Mutations in a nanobody designed against a Bradyrhizobium DUF7662 domain-containing protein

Target sequence: MSFRKSIYEPLHQRLLSARGQIVRLTFTEMDEILGRKLPASAHKFTAWWSNESFMKAGHTQAWAWMNAGFRAHASIKNHAVEFRRA

Starting nanobody (numbered sequentially along the chain): QVQLVESGGGLVQAGGSLRLSCAASGLTSPPAIMGWFRQAPGKEREFVAAINIYGLTSYADSVKGRFTISRDNSKNTQYLQMNSLKPEDTAVYYCAAALDLSVHGEEGFDYWGQGTQVTVSS

The two are predicted to dock like this:
């Protein structure tokens, strides 16, 4: 089996359990959900939050929200992300 | 006895368009992810496009803006609209389906079609 459990699995599970159309999380709350710090690129580049990459090897963060039915809308300025149901 | 059957391949001039279809039979529910991969002679098979059951899409960088994937869950069918075709798009195109949203990469796809040839001439 080539699939390994993603470090973003806790986010995926959190979003699968969500009941509303929008889940708003600060980057600190993201760290708490993940049990580790977001990488530096998540704090610097909106491309890290891209909704175009759920099949790319090594970029499993998009898998976590897109395959729970959400698109990410991050604000690096506000240190927060909004997950909106597709 | 799940079968994926591609159609719509053929020969087309550069700048032209083709629409591929892939029908899945033998399933009791829509696949979680449907996708397209392609393999040119002498090259490794590469990801082209995927669409999950929520309608969210993923594309290879080489086809973004030119190709559009869609699905009709009532027919267990997916479509790949290929516009602005280039000779570099020449390949055998394979339809694939995954039963589980936990899929990462090609190895997570459970079912594969036999492929349809797309040839783009200059």
């Amino acid at each position: 089996m080539s699939f390994r459990k993603s470090i973003y699995e806790p986010l995926h599970q959190r979003l699968l359990s969500a009941r509303g159309q929008i889940v708003r999380l600060t980057f600190t709350e993201m760290d708490e959900i993940l049990g580790r710090k977001l990488p530096a690129s998540a704090h610097k580049f909106t491309a890290w939050w891209s909704n175009e990459s759920f099949m790319k090897a090594g970029h499993t963060q998009a898998w976590a929200w897109m395959n729970a039915g959400f698109r990410a809308h991050a604000s690096i300025k506000n240190h927060a992300v909004e997950f909106r149901r597709a | 006895q799940v079968q994926l059957v591609e159609s719509g391949g053929g020969l087309v001039q550069a700048g032209g368009s083709l629409r591929l279809s892939c029908a899945a039979s033998g399933l009791t529910s829509p696949p979680a992810i449907m996708g397209w991969f392609r393999q040119a002679p002498g090259k490794e098979r590469e990801f082209v496009a995927a669409i999950n059951i929520y309608g969210l899409t993923s594309y290879a960088d080489s086809v973004k803006g030119r190709f559009t994937i869609s699905r009709d869950n009532s027919k267990n069918t997916q479509y790949l609209q290929m516009n602005s075709l280039k000779p570099e798009d020449t390949a055998v195109y394979y339809c694939a389906a995954a039963l589980d949203l936990s899929v990462h990469g090609e190895e997570g796809f459970d079912y594969w079609g036999q492929g349809t040839q797309v040839t783009v001439s200059s």

All structures and effects described here were computational predictions, and none was measured.

(1) G105S replaced a CDR3 glycine that grazed target Met55. Given this mutation, the binder was predicted to bind better, and it became the reference, the best design so far. Ser105 lightly touched target Phe3 and Met55, and binder Glu107 now packed against Phe3. Serine may have helped by steadying the loop.

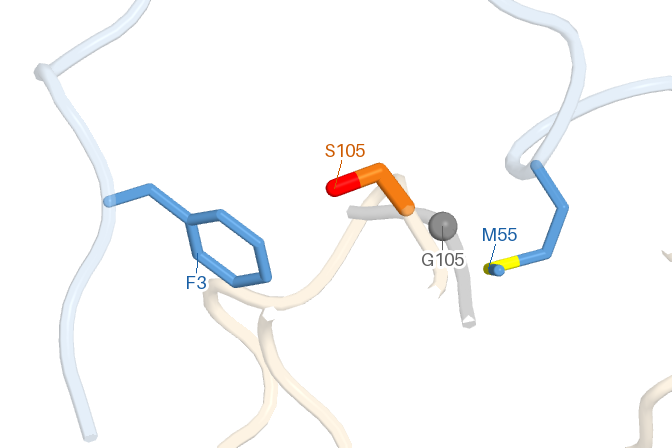
G105S near target Phe3 and Met55, with the old side chain in gray, the new one in orange and target residues in blue. Each close-up shows one of several predicted models, with close polar atoms joined by dashes; the text follows the consensus of the predictions, so the two can differ.

(2) I51V shortened a CDR2 residue in marginal contact with target Phe54. Predicted affinity was about the same, and the reference stood. Val51 kept the marginal contact, while binder Glu107 lost its packing on target Phe3, suggesting that this packing mattered little.

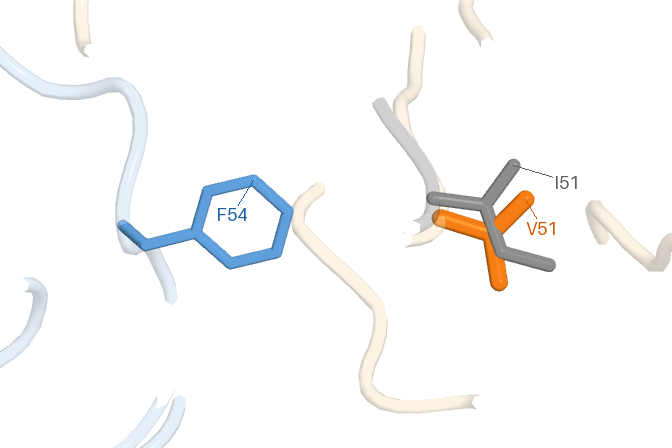
I51V beside target Phe54.

(3) N52R+L101T+H104G altered CDR2 Asn52, which hydrogen-bonded to target Met66 and Asn67; CDR3 Leu101, which engaged target Trp63 and Asn67; and CDR3 His104, which lay against target Thr60 and Trp63. The combination was strongly unfavorable for predicted binding and was dropped. No reliable pose emerged, and the loss could not be assigned to one mutation.

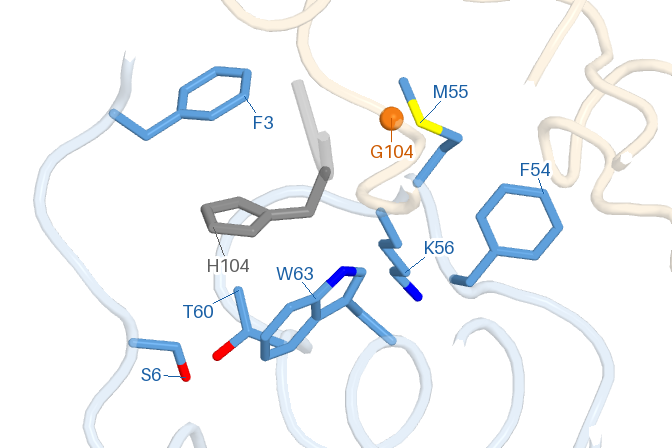
H104G laid onto the earlier pose, with target residues including Phe3, Thr60 and Trp63.

(4) E106R reversed the charge of a CDR3 residue that only brushed target Met55. Its computed affinity roughly equaled that of the reference, which was retained. Arg106 was equally peripheral, so neither charge appeared to have a target partner.

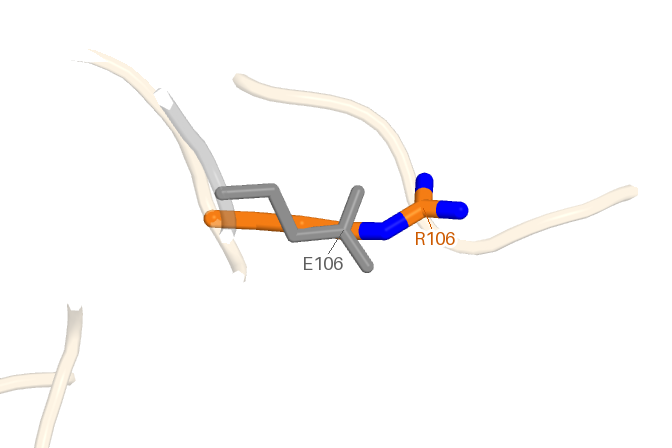
E106R, with no target residue close enough to be drawn.

(5) H104Y exchanged the CDR3 ring that packed against target Thr60 and Trp63. It did essentially nothing to modelled binding and was not kept. Tyr104 preserved both contacts and also packed on target Phe3, suggesting that either aromatic ring could cover this surface.

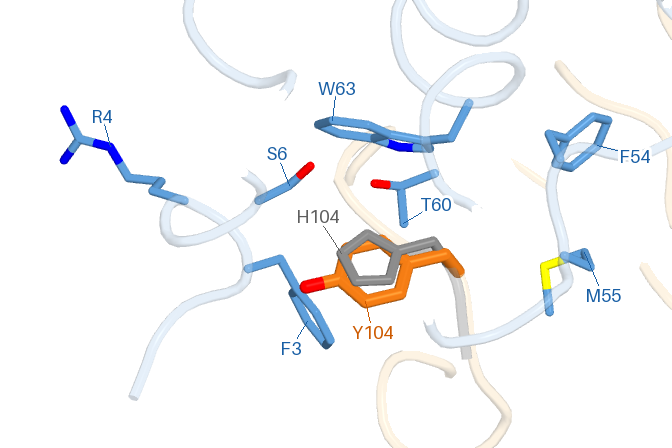
H104Y among target residues including Phe3, Thr60 and Trp63.

(6) L56M changed a CDR2 leucine resting on target Met66, Gly69, Arg71 and Ala86. Binding was expected to be largely unaltered, and leucine stayed. Met56 reached the same residues and target Phe70, apparently serving as an equivalent hydrophobic filler.

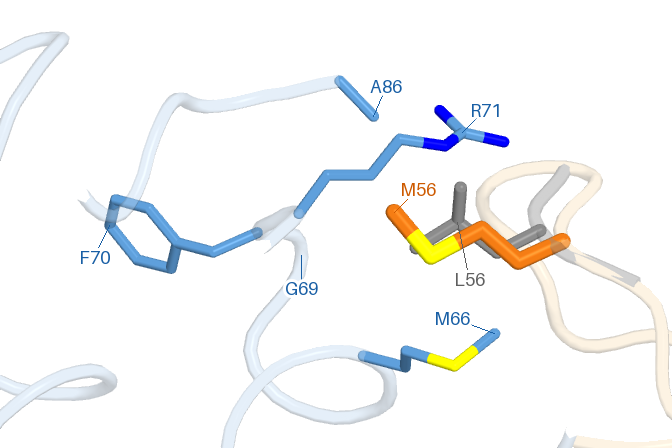
L56M with target Met66, Gly69, Phe70, Arg71 and Ala86.

(7) S58G removed a CDR2 side chain that packed along target Ser53, Phe54 and Met55 and hydrogen-bonded to the backbone of the last two. The resulting binder was predicted to bind worse and was set aside. Gly58 only skimmed target Glu52 and Phe54, and binder Glu107 lost its packing on target Phe3. The missing hydroxyl, which could pair with exposed backbone, probably explained the decline.

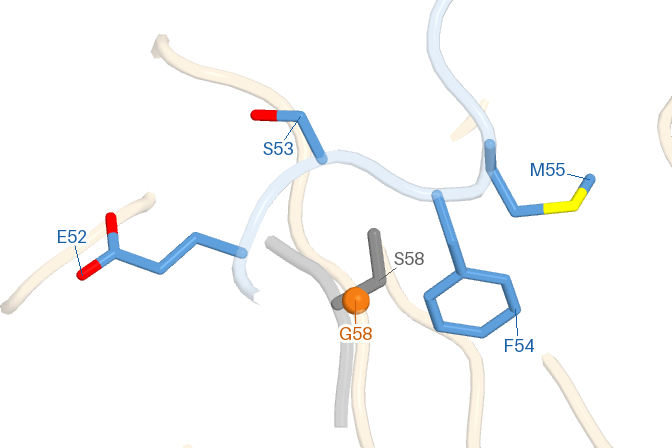
S58G beside the target loop from Glu52 to Met55.

(8) I33L+A50G+E107Y changed CDR1 Ile33 and CDR2 Ala50, both packed against target Phe54, and CDR3 Glu107, packed against target Phe3. The variant showed a large loss of predicted affinity and was discarded. Its placement was uncertain. Reshaping two hydrophobic contacts around Phe54 may have spoiled the fit, although Tyr107 could also have contributed.

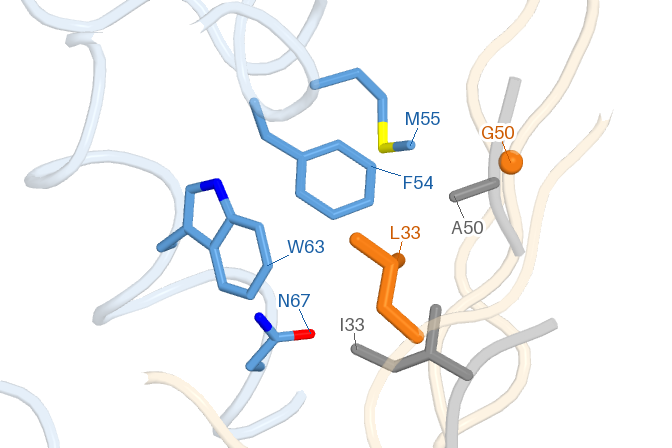
I33L and A50G with target Phe54, Met55, Trp63 and Asn67.

(9) Y54G removed a CDR2 ring lying over target Asn67, Ala68 and Gly69. This was highly unfavorable for computed binding, and tyrosine was retained. No dependable complex was obtained. The small side chain of Ala68 and the bare Gly69 presumably left a surface that a flat ring could cover and glycine could not.

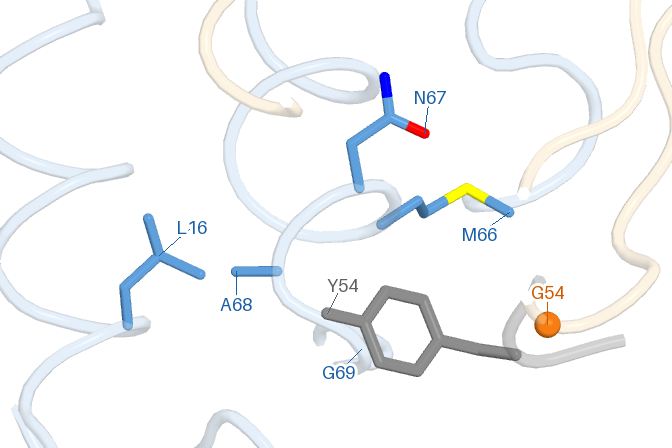
Y54G with target Leu16 and Met66 through Gly69.

(10) N52S shortened the CDR2 asparagine that hydrogen-bonded to target Asn67 and the backbone of target Met66. Its predicted affinity trailed far behind that of the reference, which stood. The binder had no well-defined pose. Serine was probably too short to replace an amide able to donate and accept hydrogen bonds. The arginine in design 3 would also have lacked that geometry.

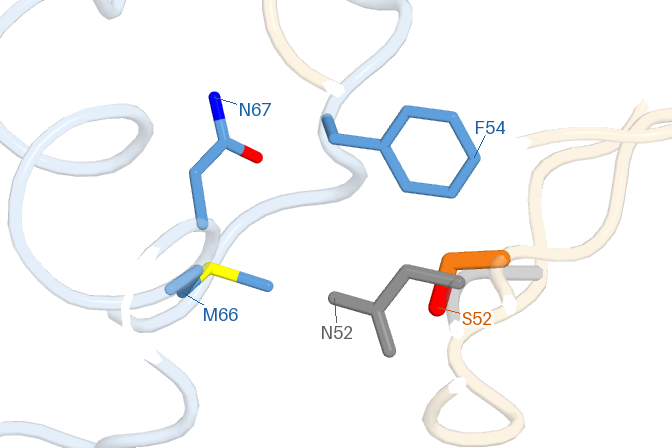
N52S with target Phe54, Met66 and Asn67.

(11) S58E+S105G+G108F replaced CDR2 Ser58, bonded to the backbone of target Phe54 and Met55; reverted CDR3 Ser105, which grazed target Phe3 and Met55; and enlarged CDR3 Gly108, which grazed target Met1 and Phe3. Together they sharply reduced modelled binding and were dropped. The variant could not be placed reliably. Design 7 and the reverse of design 1 suggested that losing either serine was costly, but the contributions were not separated here.

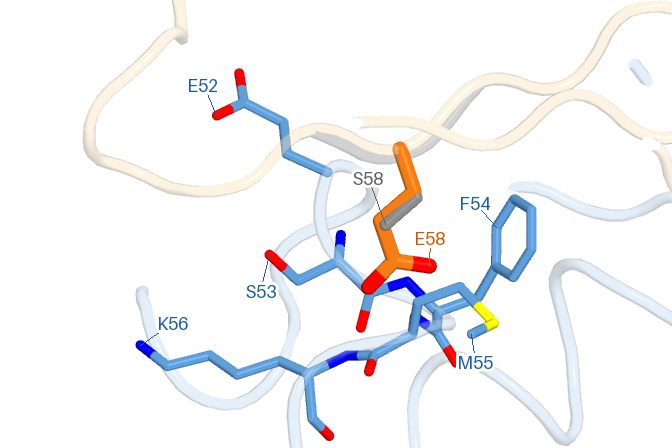
S58E laid onto the earlier pose, beside target Glu52 through Lys56.

(12) L101Q put a polar side chain in place of the CDR3 leucine that packed on target Asn67 and hydrogen-bonded through its backbone to target Trp63 and Asn67. Expected binding was greatly diminished, so the reference was unchanged. No convincing pose resulted. Glutamine had the same backbone groups, suggesting that the leucine side chain helped hold them in position.

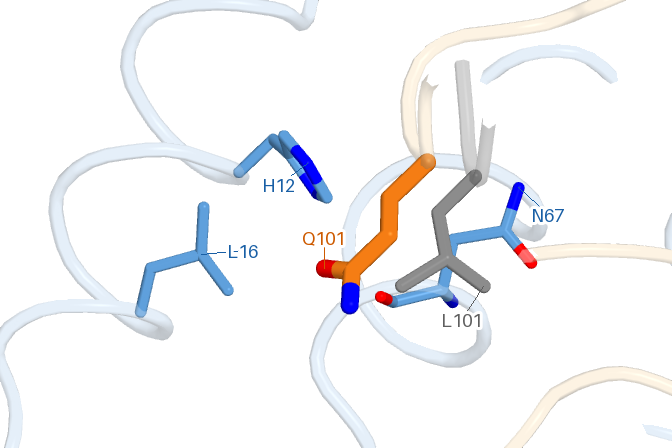
L101Q with target His12, Leu16 and Asn67.

(13) L56N placed an amide at the CDR2 position that contacted target Met66, Gly69, Arg71 and Ala86. With it, the binder was predicted to bind worse, and it was not adopted. Its pose was unresolved. Since methionine had been tolerated, the patch probably called for a nonpolar side chain.

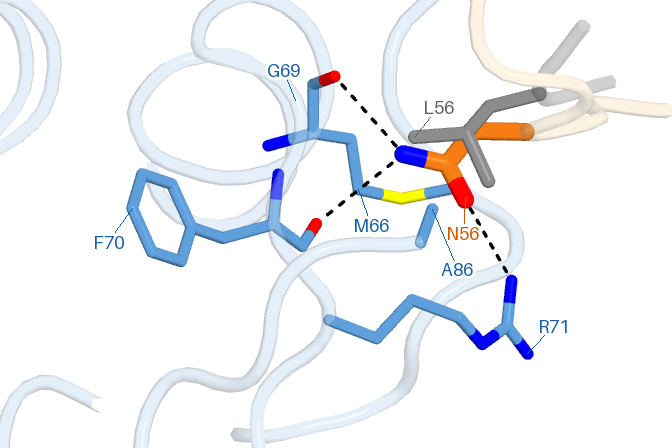
L56N with target Met66, Gly69, Phe70, Arg71 and Ala86.

(14) L101M substituted another hydrophobic residue for the CDR3 leucine engaging target Trp63 and Asn67. The variant suffered a large loss of computed affinity, and leucine remained. Again no trustworthy complex emerged. Together with the glutamine result, this suggested that leucine's particular branched shape mattered beyond its hydrophobicity.

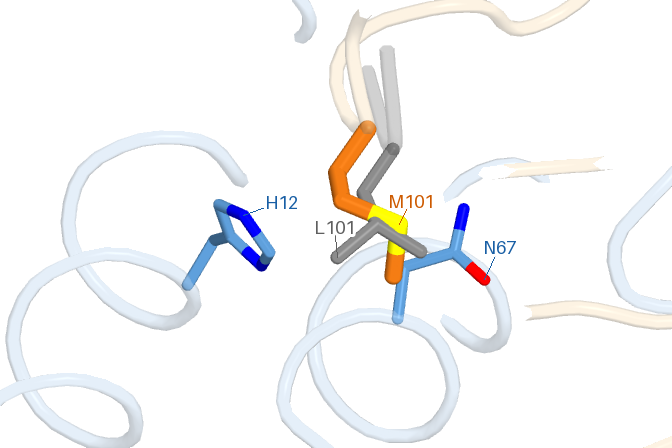
L101M with target His12 and Asn67.

(15) H104T replaced the CDR3 ring on target Thr60 and Trp63 with a small branched side chain. It was unfavorable for predicted binding and was not carried forward. The pose was uncertain. Histidine and tyrosine had performed alike, so threonine, like the glycine in design 3, probably lacked the necessary reach and flat face.

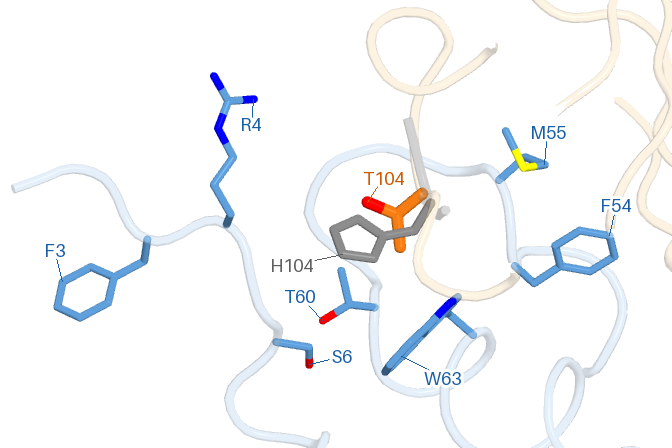
H104T among target residues including Phe3, Thr60 and Trp63.

(16) S102R lengthened a CDR3 residue whose backbone hydrogen-bonded to target Trp63. Its predicted affinity exceeded that of the reference, which it replaced. Arg102 formed a salt bridge with target Glu9 and packed against target His12 and Trp63. A long cationic side chain reaching this helical acid likely outweighed the loss of the backbone bond and of the packing between binder Glu107 and target Phe3.

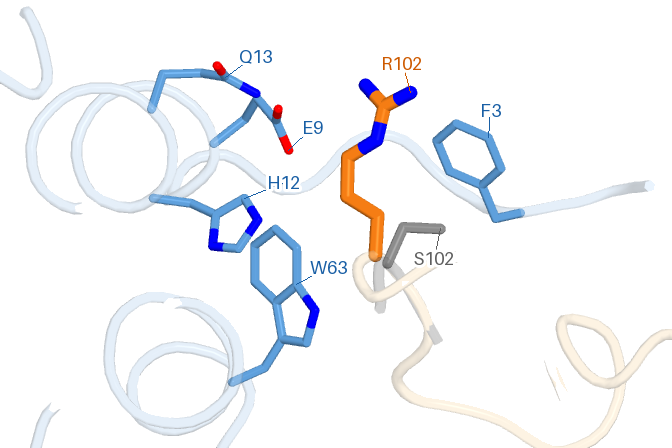
S102R with target Phe3, Glu9, His12, Gln13 and Trp63.

(17) E107S removed a CDR3 charge that by now only brushed target Ser2. It made almost no difference to modelled binding, and glutamate was kept. Ser107 lightly touched target Met1, consistent with an undemanding position at the rim.

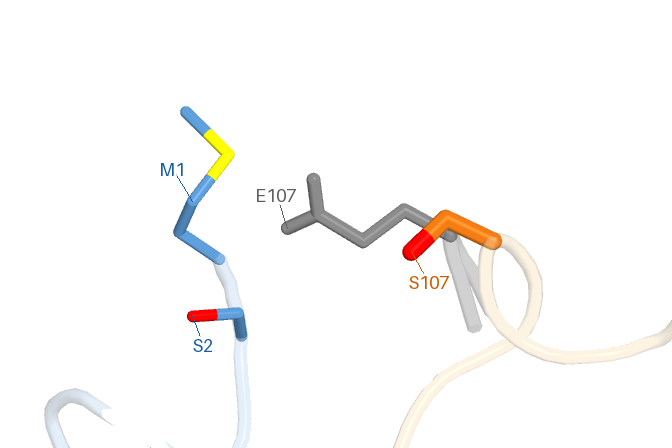
E107S near target Met1 and Ser2.

(18) D100S+V103A+E106R changed three CDR3 residues: Asp100, packed against target Met1; Val103, in light contact with target Phe54, Met55, Trp63 and Asn67; and Glu106, which skimmed target Met55. Expected binding was improved, and all three mutations were carried forward. Ser100 made no consistent contact, Ala103 grazed only Trp63 and Asn67, and Arg106 still skimmed Met55. These contacts did not explain the gain, and no single mutation could be credited; E106R alone had been neutral on an earlier reference.

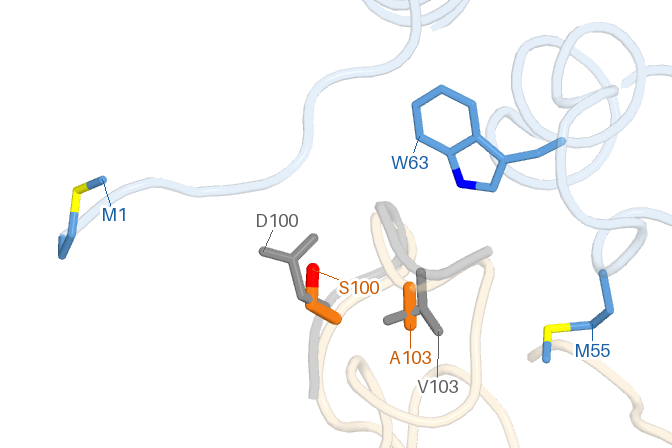
V103A and D100S with target Met1, Met55 and Trp63.

The best design overall carried D100S+S102R+V103A+G105S+E106R. It was predicted to bind far better than the starting nanobody, with moderate confidence in the modelled interface.

Final sequence: QVQLVESGGGLVQAGGSLRLSCAASGLTSPPAIMGWFRQAPGKEREFVAAINIYGLTSYADSVKGRFTISRDNSKNTQYLQMNSLKPEDTAVYYCAAALSLRAHSREGFDYWGQGTQVTVSS

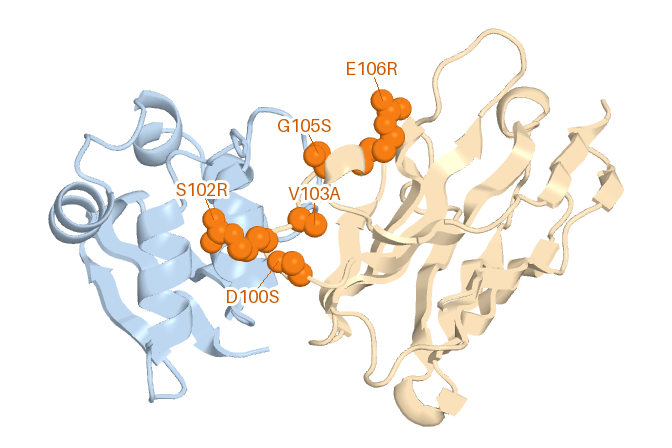
The final complex, with the target in pale blue, the binder in pale orange and side chains differing from the start as orange spheres.

Against this target, the predictions favored a CDR2 with an amide at Asn52 for target Met66 and Asn67, a ring at Tyr54 over target Asn67 to Gly69, leucine or methionine at position 56, and a small hydroxyl at Ser58 for the backbone of target Phe54 and Met55. In CDR3, they favored Leu101 against target Asn67, Arg102 paired with target Glu9, histidine or tyrosine at position 104 against target Thr60 and Trp63, and serine over glycine at position 105. In the final model, binder Ile33 and Ala50 also packed on target Phe54, binder Phe47 and Phe109 packed on target Met55, and binder Lys64 paired with target Glu52, although none was tested alone.

The predictions disfavored shrinking binder residues 52, 54, 58 or 104, making position 56 polar, or replacing Leu101, even with methionine. The lightly contacting binder positions 51, 106 and 107 each tolerated the single substitution tried.